# Designing a minibinder against a vanilla BolA-like protein

The surface to be covered on this BolA-like protein from Vanilla planifolia has two adjoining parts: a helical face bearing Leu65, Val66, His69, Arg70, Tyr73 and Leu80, and a strand running from Ala86 to Val90, just after His85.

Target sequence: MASRSTNLLSRANRIRQVLQSNLEAIALRLKICHISMLGMLLKGDHEETHFNVKIVSAKFDGQGLVRRHRMVYDLLADELKNGLHAISIVAKTPQESGLA

Starting binder, 67 residues: DLKKYKYLIFREDLGGSIWFLVVDRDKEQSLLMPEGVFEAYYEANREELEKYMAPIVPLTPEAEAAQ

Co-folded model of the target and the binder:
């Protein structure tokens, strides 16, 4: 499809896609925060700059807490360079979340 | 060594900018922020962080593996 205009996804949809495909997430909850996690209202609130992420993936099996969070942040490097200002992460295995 | 602290704080150079990863070990939750945002976060939470945080260190494979 030559005119498939590069699927210009919202930031939320790009984040969901990259996490689901790379971590094979069996559950992924992504929530846009309209108020700063720091208790401050940041400019451009409508620009999807603050997210809460809860992700369940078997790829976290055997991985320590910091490693799991880094696995997520590494996949979001492009977003972090291009307007993502803050992200909160909870990363669990299927067993830890009760979805196994 | 870092296992006794509630908050672990890592510094990382991401794409030419300095970012801070704050890990709350009790909640098993993390927050990643650019340097300027972290400065405001730190000031707003100074008393709690200074009471319970580990020293801020670079996020290296070694530091990562120690957790």
């Amino acid at each position: 499809m030559a005119s498939r205009s590069t699927n210009l996804l919202s930031r939320a949809n790009r984040i969901r896609q990259v996490l689901q495909s790379n971590l094979e997430a069996i559950a992924l909850r992504l929530k846009i925060c309209h108020i700063s996690m720091l208790g401050m209202l940041l400019k451009g609130d409508h620009e999807e700059t603050h997210f809460n992420v809860k992700i369940v993936s078997a790829k976290f099996d055997g991985q320590g807490l910091v490693r799991r969070h880094r696995m997520v942040y590494d996949l979001l490097a492009d977003e972090l360079k291009n307007g993502l200002h803050a992200i909160s992460i909870v990363a669990k295995t299927p067993q830890e979340s009760g979805l196994a | 060594d870092l296992k006794k602290y509630k908050y672990l704080i890592f510094r990382e150079d991401l794409g030419g900018s300095i970012w801070f990863l704050v890990v709350d070990r009790d909640k098993e939750q993390s927050l990643l922020m650019p340097e300027g945002v972290f400065e405001a976060y730190y000031e707003a939470n100074r008393e709690e962080l200074e009471k319970y945080m580990a020293p801020i260190v670079p996020l290296t494979p070694e530091a990562e593996a120690a957790q």

Every structure and binding effect described here is a computational prediction, not a measurement. Each trial is compared with the working design, the best so far. Substitutions are always in the binder, and the residues they contact are the target's.

## Trial 1: Phe10→Leu and Gln29→Pro

Phe10, in the binder's first strand, touches Val66. Gln29, in its third, hydrogen-bonds to Ser88 and touches Val90. True or false: this pair changes predicted binding very little.

Result: False; predicted binding deteriorates sharply. Leu10 still meets Val66 and Pro29 meets Val90, but the Ser88 bond disappears. Proline lacks a backbone NH and may distort the strand, though Leu10 could share the blame.

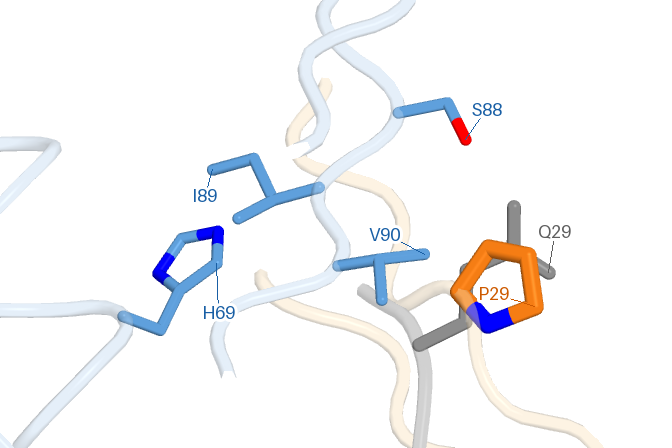
Gln29→Pro near target His69, Ser88, Ile89 and Val90, with the old side chain gray, the new one orange and target residues blue. The close-ups each come from a single predicted structure, whose polar contacts are dashed; a bond that most other predictions lack is treated as absent in the text.

## Trial 2: Leu31→Ala, Leu32→Ile and Glu64→Lys

In the third strand, Leu31 touches Met37 and Ser88, while Leu32 nestles against Tyr73, Leu80 and Ile87. Glu64, in the second helix, forms salt bridges with Arg67 and Arg70. These substitutions would impair predicted recognition. True?

Result: True, modelled recognition suffers. Ala31 touches only Leu38, Ile32 loses its side-chain contact with Ile87, and Lys64 merely grazes Arg70. Placing a positive charge beside arginines is a likely cost, alongside the poorer packing.

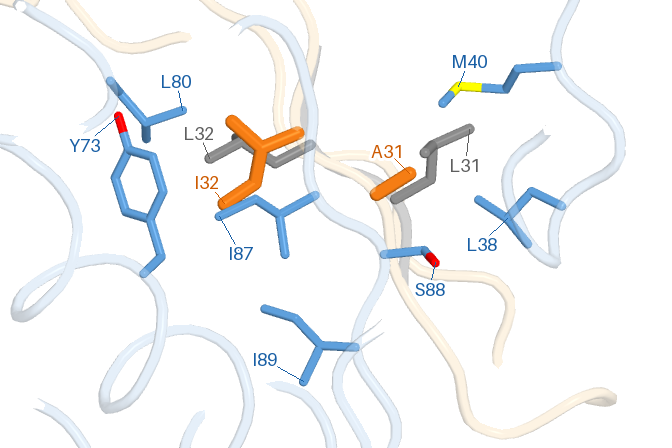
Leu31→Ala and Leu32→Ile near target Leu38, Tyr73, Leu80, Ile87 and Ser88.

## Trial 3: Pro34→Ile

Pro34, late in the third strand, rests against His85. Does isoleucine here sacrifice predicted binding strength?

Result: No, predicted strength improves greatly, and Ile34 enters the working design. It keeps the contact and adds a backbone hydrogen bond with His85. The NH that proline lacks probably lets the binder's strand pair further along the target's.

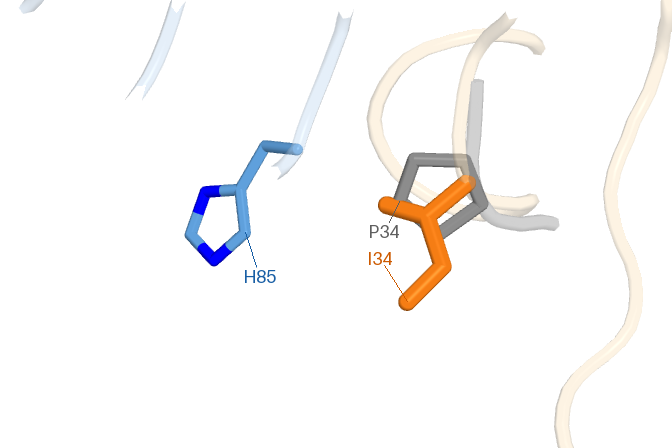
Pro34→Ile beside target His85.

## Trial 4: Asp13→Glu

Asp13, in the first strand, has no steady target contact. True or false: glutamate changes computed binding very little.

Result: True, and the working design stands. Glu13 keeps the same charge and finds no partner either. Elsewhere, binder Leu59 gains contact with Tyr73, without apparent benefit.

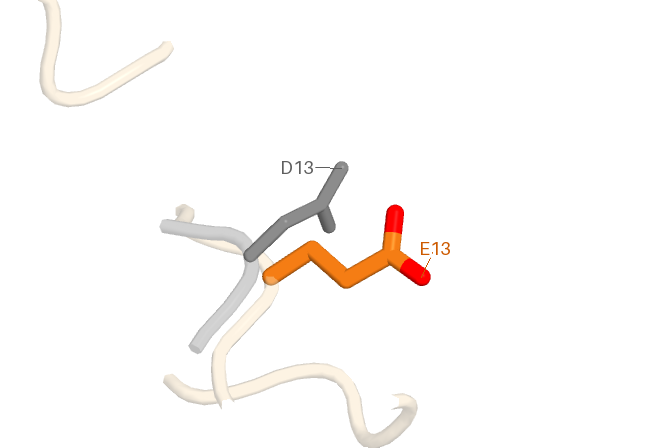
Asp13→Glu, with no target residue close enough to draw.

## Trial 5: Leu31→Ile, Glu39→Lys and Pro61→Ala

Leu31 now touches Ser88 alone. Glu39 and Pro61, in the first and second helices, make no lasting target contact. Would this trio impair predicted recognition?

Result: No; predicted recognition improves, and all three are kept. Ile31 still touches Ser88 and the others remain off the interface, so contacts do not explain the gain. Isoleucine's liking for strands and alanine's for helices may steady the fold.

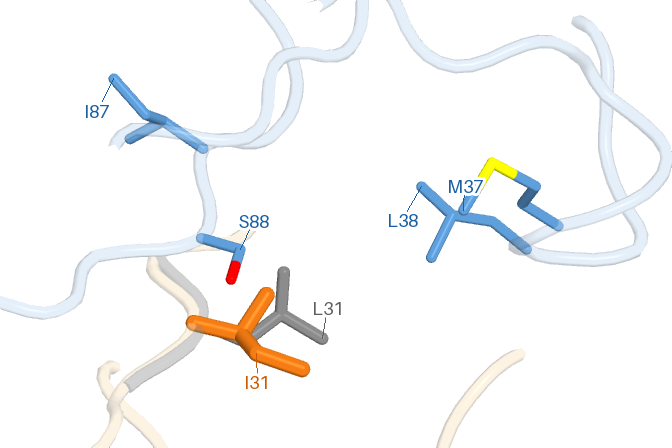
Leu31→Ile near target Met37, Leu38, Ile87 and Ser88.

## Trial 6: Asp13→Glu

In the updated working design, Asp13 still lacks a target partner. Does glutamate sacrifice predicted strength in this setting?

Result: No, predicted strength is preserved. Glu13 again makes no steady contact, which probably explains the indifference, and Asp13 stays.

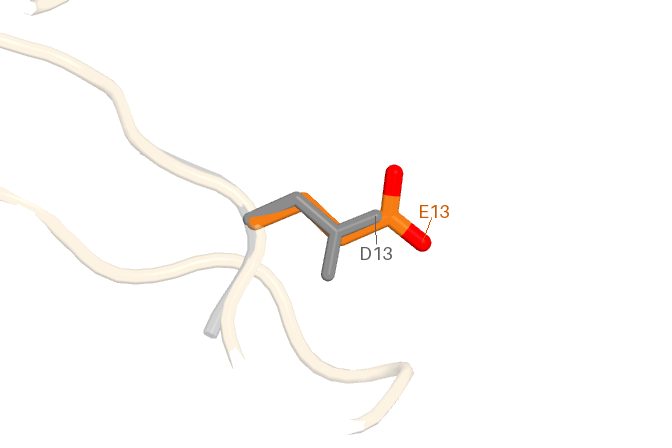
Asp13→Glu, with no target residue near enough to show.

## Trial 7: Ile31→Phe and Gly36→Ser

Ile31 lies against Ser88, while Gly36, in the first helix, makes no steady contact. True or false: this pair barely changes modelled binding.

Result: False; modelled binding deteriorates. Phe31 still meets Ser88 and Ser36 gains no partner, so contacts offer no explanation. The ring may fit awkwardly, or the fold may need glycine's flexibility.

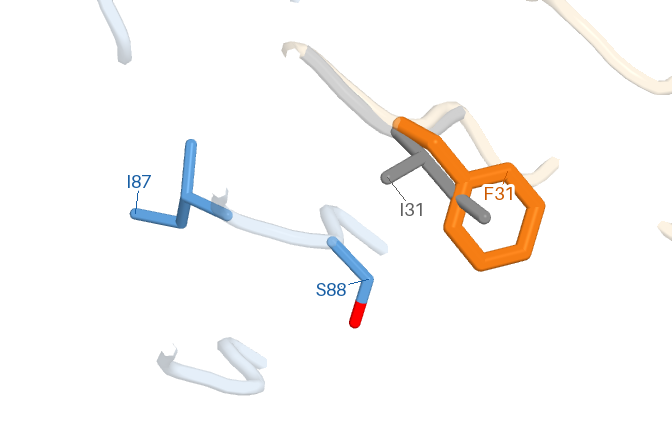
Ile31→Phe near target Ile87 and Ser88.

## Trial 8: Glu12→Met

In the working design, first-strand Glu12 forms a salt bridge with Arg70 and a hydrogen bond with Tyr73. Methionine would impair predicted recognition. True?

Result: Not true; predicted recognition stays steady, and Glu12 remains. Met12 gives up both polar interactions but leans on Tyr73, and that hydrophobic contact may compensate.

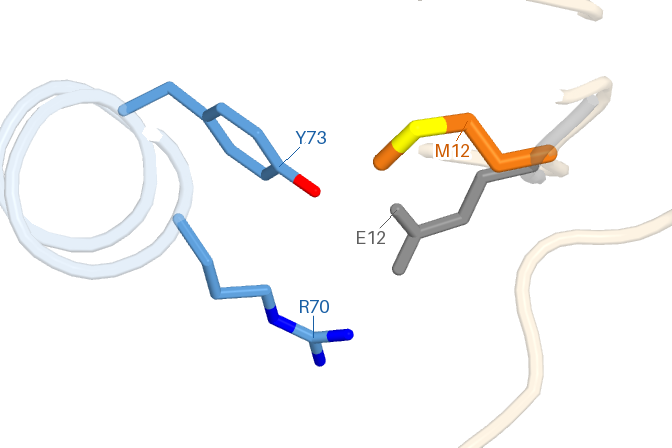
Glu12→Met beside target Arg70 and Tyr73.

## Trial 9: Trp19→Leu

Trp19, in the second strand, covers Leu80 and His85. Does leucine sacrifice computed binding strength?

Result: No, computed strength holds, and Trp19 stays. Leu19 keeps Leu80 and trades His85 for Tyr73, while neighbouring contacts rearrange. A smaller hydrophobic side chain apparently serves this patch too.

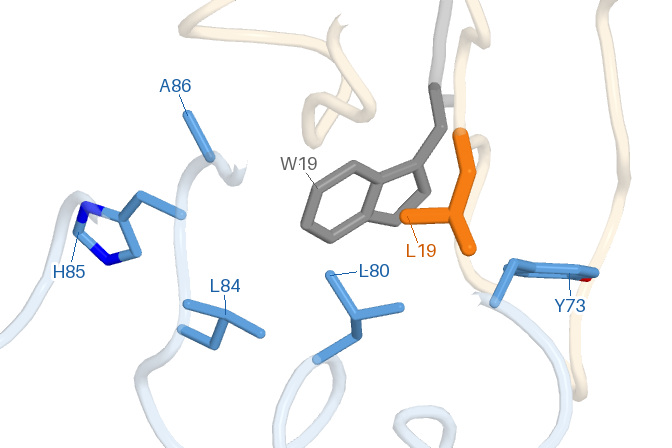
Trp19→Leu near target Tyr73, Leu80, Leu84 and His85.

## Trial 10: Ile34→Ser

Ile34 meets His85 through both its side chain and a backbone hydrogen bond. True or false: serine changes predicted binding very little.

Result: True, and Ile34 stays. Ser34 loses the packing but keeps the backbone bond. This suggests that the gain in trial 3 comes mainly from replacing proline with a residue able to make that bond.

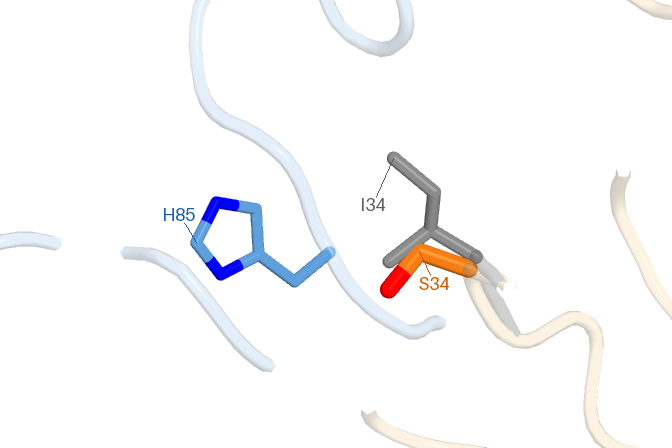
Ile34→Ser beside target His85.

## Trial 11: Ser30→Pro

Ser30, in the third strand, hydrogen-bonds to His69 and pairs its backbone with Ile89. Proline would impair predicted recognition. True?

Result: True, predicted recognition is severely impaired. Pro30 touches Leu65 and His69 and retains backbone bonding to Ile89, but the His69 hydrogen bond goes. The binder shifts, and its Glu12, Leu21 and Val23 lose contacts. The rigid ring probably disrupts how the strand sits.

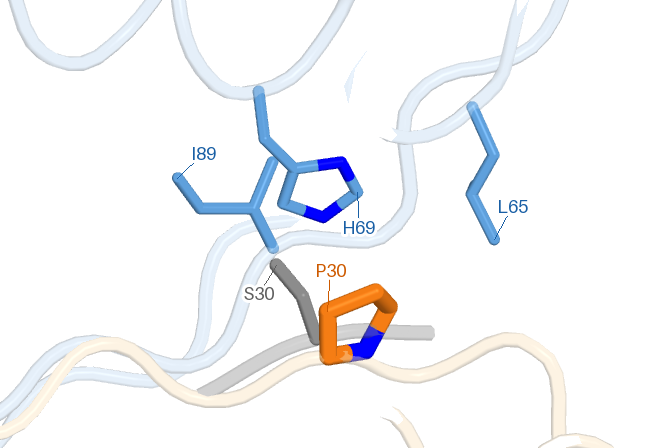
Ser30→Pro near target Leu65, His69 and Ile89.

## Trial 12: Val37→Phe and Leu59→Phe

Val37, in the first helix, grazes His50, His85 and Ala86. Leu59, in a loop, skims Val66, Arg70 and Tyr73. Do two phenylalanines sacrifice predicted strength?

Result: Yes, predicted strength falls. Phe37 presses on Met40, His50 and Ala86, and Phe59 on Val66, Arg70 and Tyr73, with a backbone hydrogen bond to Arg70. Yet binder Glu12 loses its Tyr73 bond and Ile31 leaves Ser88. The added bulk may unsettle the existing fit.

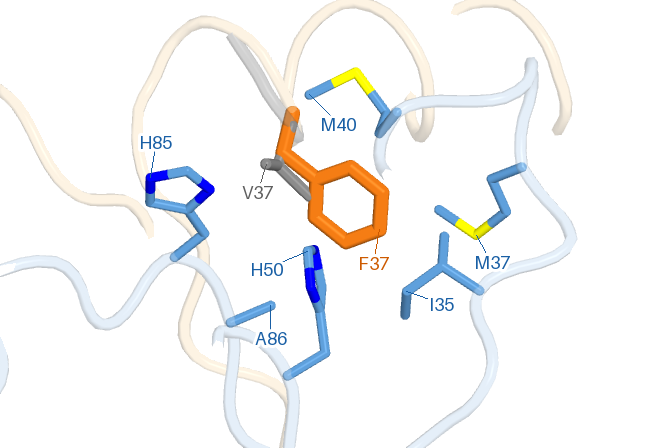
Val37→Phe near target Met40, His50, His85 and Ala86.

## Trial 13: Glu12→Ile, Leu32→Ala and Gln67→Phe

Glu12 engages Arg70 and Tyr73, Leu32 sits among Tyr73, Leu80 and Ile87, and Gln67, at the binder's tip, touches Val66. True or false: this trio hardly changes predicted binding.

Result: False; predicted binding deteriorates drastically. No reliable bound arrangement emerges, so new contacts cannot be read. Alanine may leave a hole at position 32, but the trial does not separate the three effects.

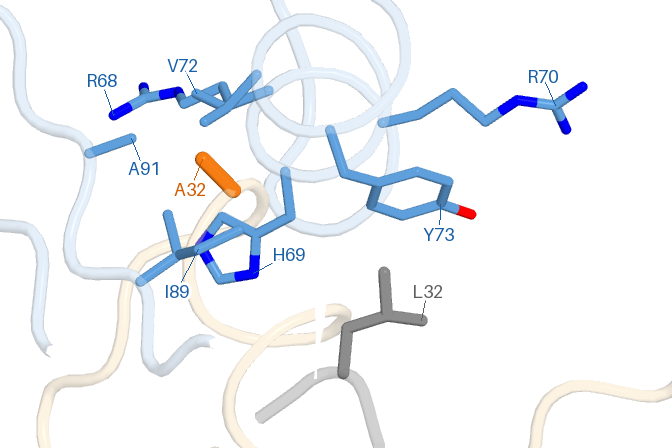
Leu32→Ala, laid onto the earlier design's pose, near target His69, Tyr73 and Ile89.

## Trial 14: Gln29→Glu

Gln29 hydrogen-bonds to Ser88 and touches Val90. Glutamate would impair modelled recognition. True?

Result: Not true; modelled recognition stays steady, and Gln29 remains. Glu29 keeps Val90 but loses the Ser88 bond. That bond therefore seems dispensable, and is unlikely to explain the loss in trial 1.

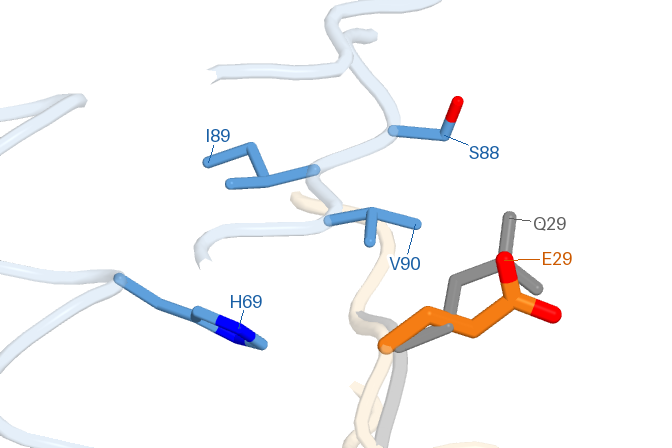
Gln29→Glu near target His69, Ser88, Ile89 and Val90.

## Trial 15: Ser30→Asn

Ser30 bonds to His69 and to the Ile89 backbone. Does asparagine sacrifice predicted strength?

Result: No, predicted strength is preserved, and Ser30 stays. Asn30 still touches His69 and pairs with Ile89, but its hydrogen bond goes to the Leu65 backbone, and nearby contacts reshuffle. A compact polar residue with an ordinary backbone seems sufficient.

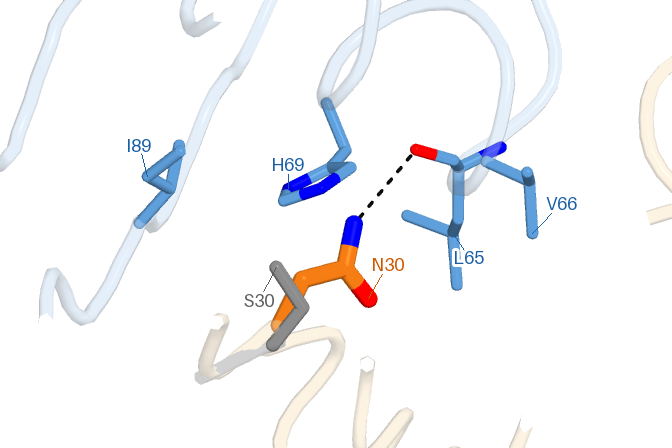
Ser30→Asn near target Leu65, Val66, His69 and Ile89.

## Trial 16: Gln29→Ala, Leu32→Ile and Met33→Val

Along the third strand, Gln29 meets Ser88 and Val90, Leu32 meets Tyr73, Leu80 and Ile87, and Met33 brushes His85 and Ala86. True or false: these substitutions change computed binding very little.

Result: False; computed binding deteriorates greatly. Ala29 scarcely reaches the target, although Ile32 adds Ile89 and Val33 settles against Ala86. Binder Glu12 loses its bonds to Arg70 and Tyr73. Reshaping this strand may disturb the wider fit.

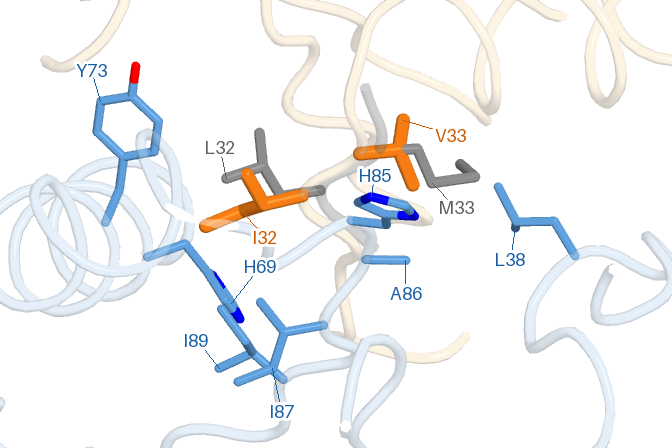
Leu32→Ile and Met33→Val near target Tyr73, His85, Ala86, Ile87 and Ile89.

## Trial 17: Leu32→Lys, Leu59→Asn and Glu64→Ile

Leu32 occupies its hydrophobic patch, Leu59 skims the target's helical face, and Glu64 pairs with Arg67 and Arg70. Would this trio impair predicted recognition?

Result: Yes, predicted recognition is badly impaired, and the model cannot place the binder reliably. Burying a charge at position 32 and removing the acid at 64 are both plausible causes, though neither is isolated.

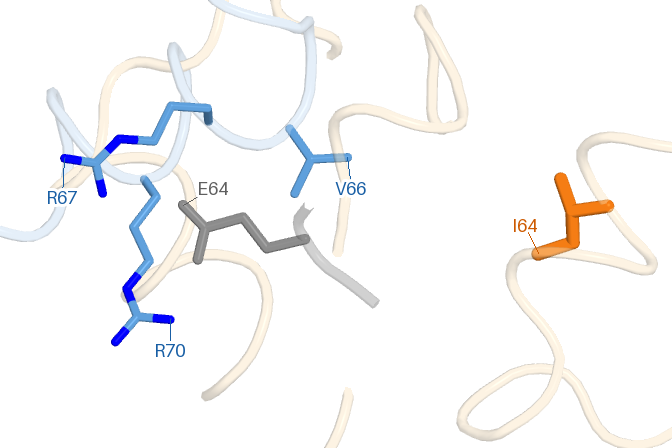
Glu64→Ile, laid onto the earlier design's pose, near target Val66, Arg67 and Arg70.

## Trial 18: Met33→Val

Met33 lies lightly against His85 and Ala86. Does valine alone sacrifice predicted strength?

Result: Yes, predicted strength drops. Val33 makes firmer contact with Ala86, so contacts do not explain the decline. This substitution may account for part of the loss in trial 16.

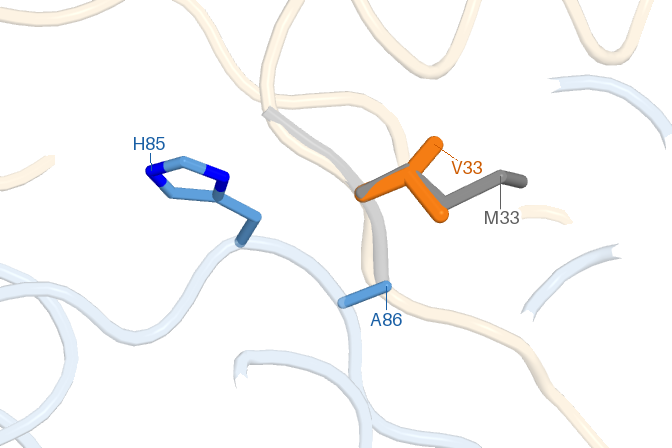
Met33→Val beside target His85 and Ala86.

## Trial 19: Leu59→Met and Ala66→Glu

Leu59 only skims Val66, Arg70 and Tyr73, and binder Ala66, in the second helix, has no steady contact. True or false: this pair changes predicted binding very little.

Result: False; predicted binding improves, and both are kept. Met59 settles against Val66 and Arg70, and binder Gln67 gains a backbone hydrogen bond with Leu65. Glu66 makes no steady contact. Methionine's flexible reach may help, as may extra negative charge near the target's arginines; the trial cannot apportion credit.

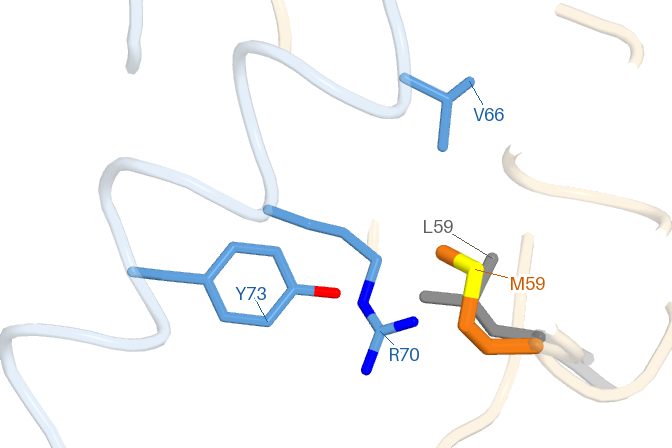
Leu59→Met near target Val66, Arg70 and Tyr73.

## What this target wants

The best design comes from trial 19 and is predicted to bind far better than the start, with a confidently modelled interface. It carries Leu31→Ile, Pro34→Ile, Glu39→Lys, Leu59→Met, Pro61→Ala and Ala66→Glu.

Final sequence: DLKKYKYLIFREDLGGSIWFLVVDRDKEQSILMIEGVFKAYYEANREELEKYMAPIVPMTAEAEAEQ

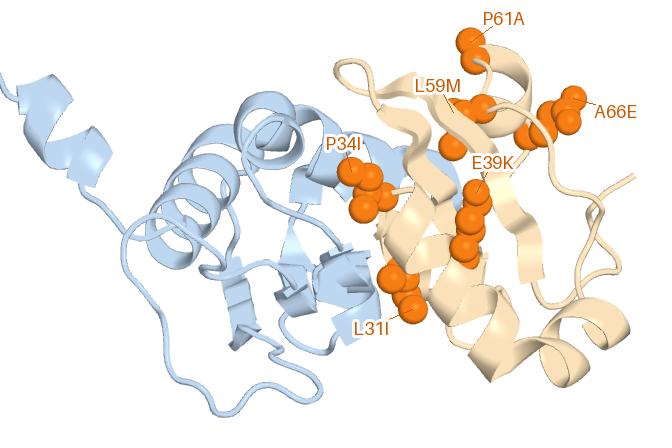
The whole final complex, target pale blue and binder pale orange, with side chains that differ from the start as orange spheres.

The predictions favor a binder strand whose positions 30, 32 and 34 pair backbone to backbone with target Ile89, Ile87 and His85. Position 30 suits a compact polar residue, and 34 accepts isoleucine or serine. The best design has isoleucine at 31, and methionine outperforms valine at 33.

They also favor hydrophobic cover for the helical face: Leu32 against Tyr73, Leu80 and Ile87, tryptophan or leucine at 19, and flexible Met59 against Val66 and Arg70. Glu64 complements Arg67 and Arg70, while position 12 tolerates glutamate or methionine. The cases for Leu32, Met59 and Glu64 rest on combined substitutions.

What the predictions disfavor is proline in the pairing strand and, more tentatively, a small or charged residue at 32, loss of the acid at 64, and added aromatic bulk at 31, 37 or 59.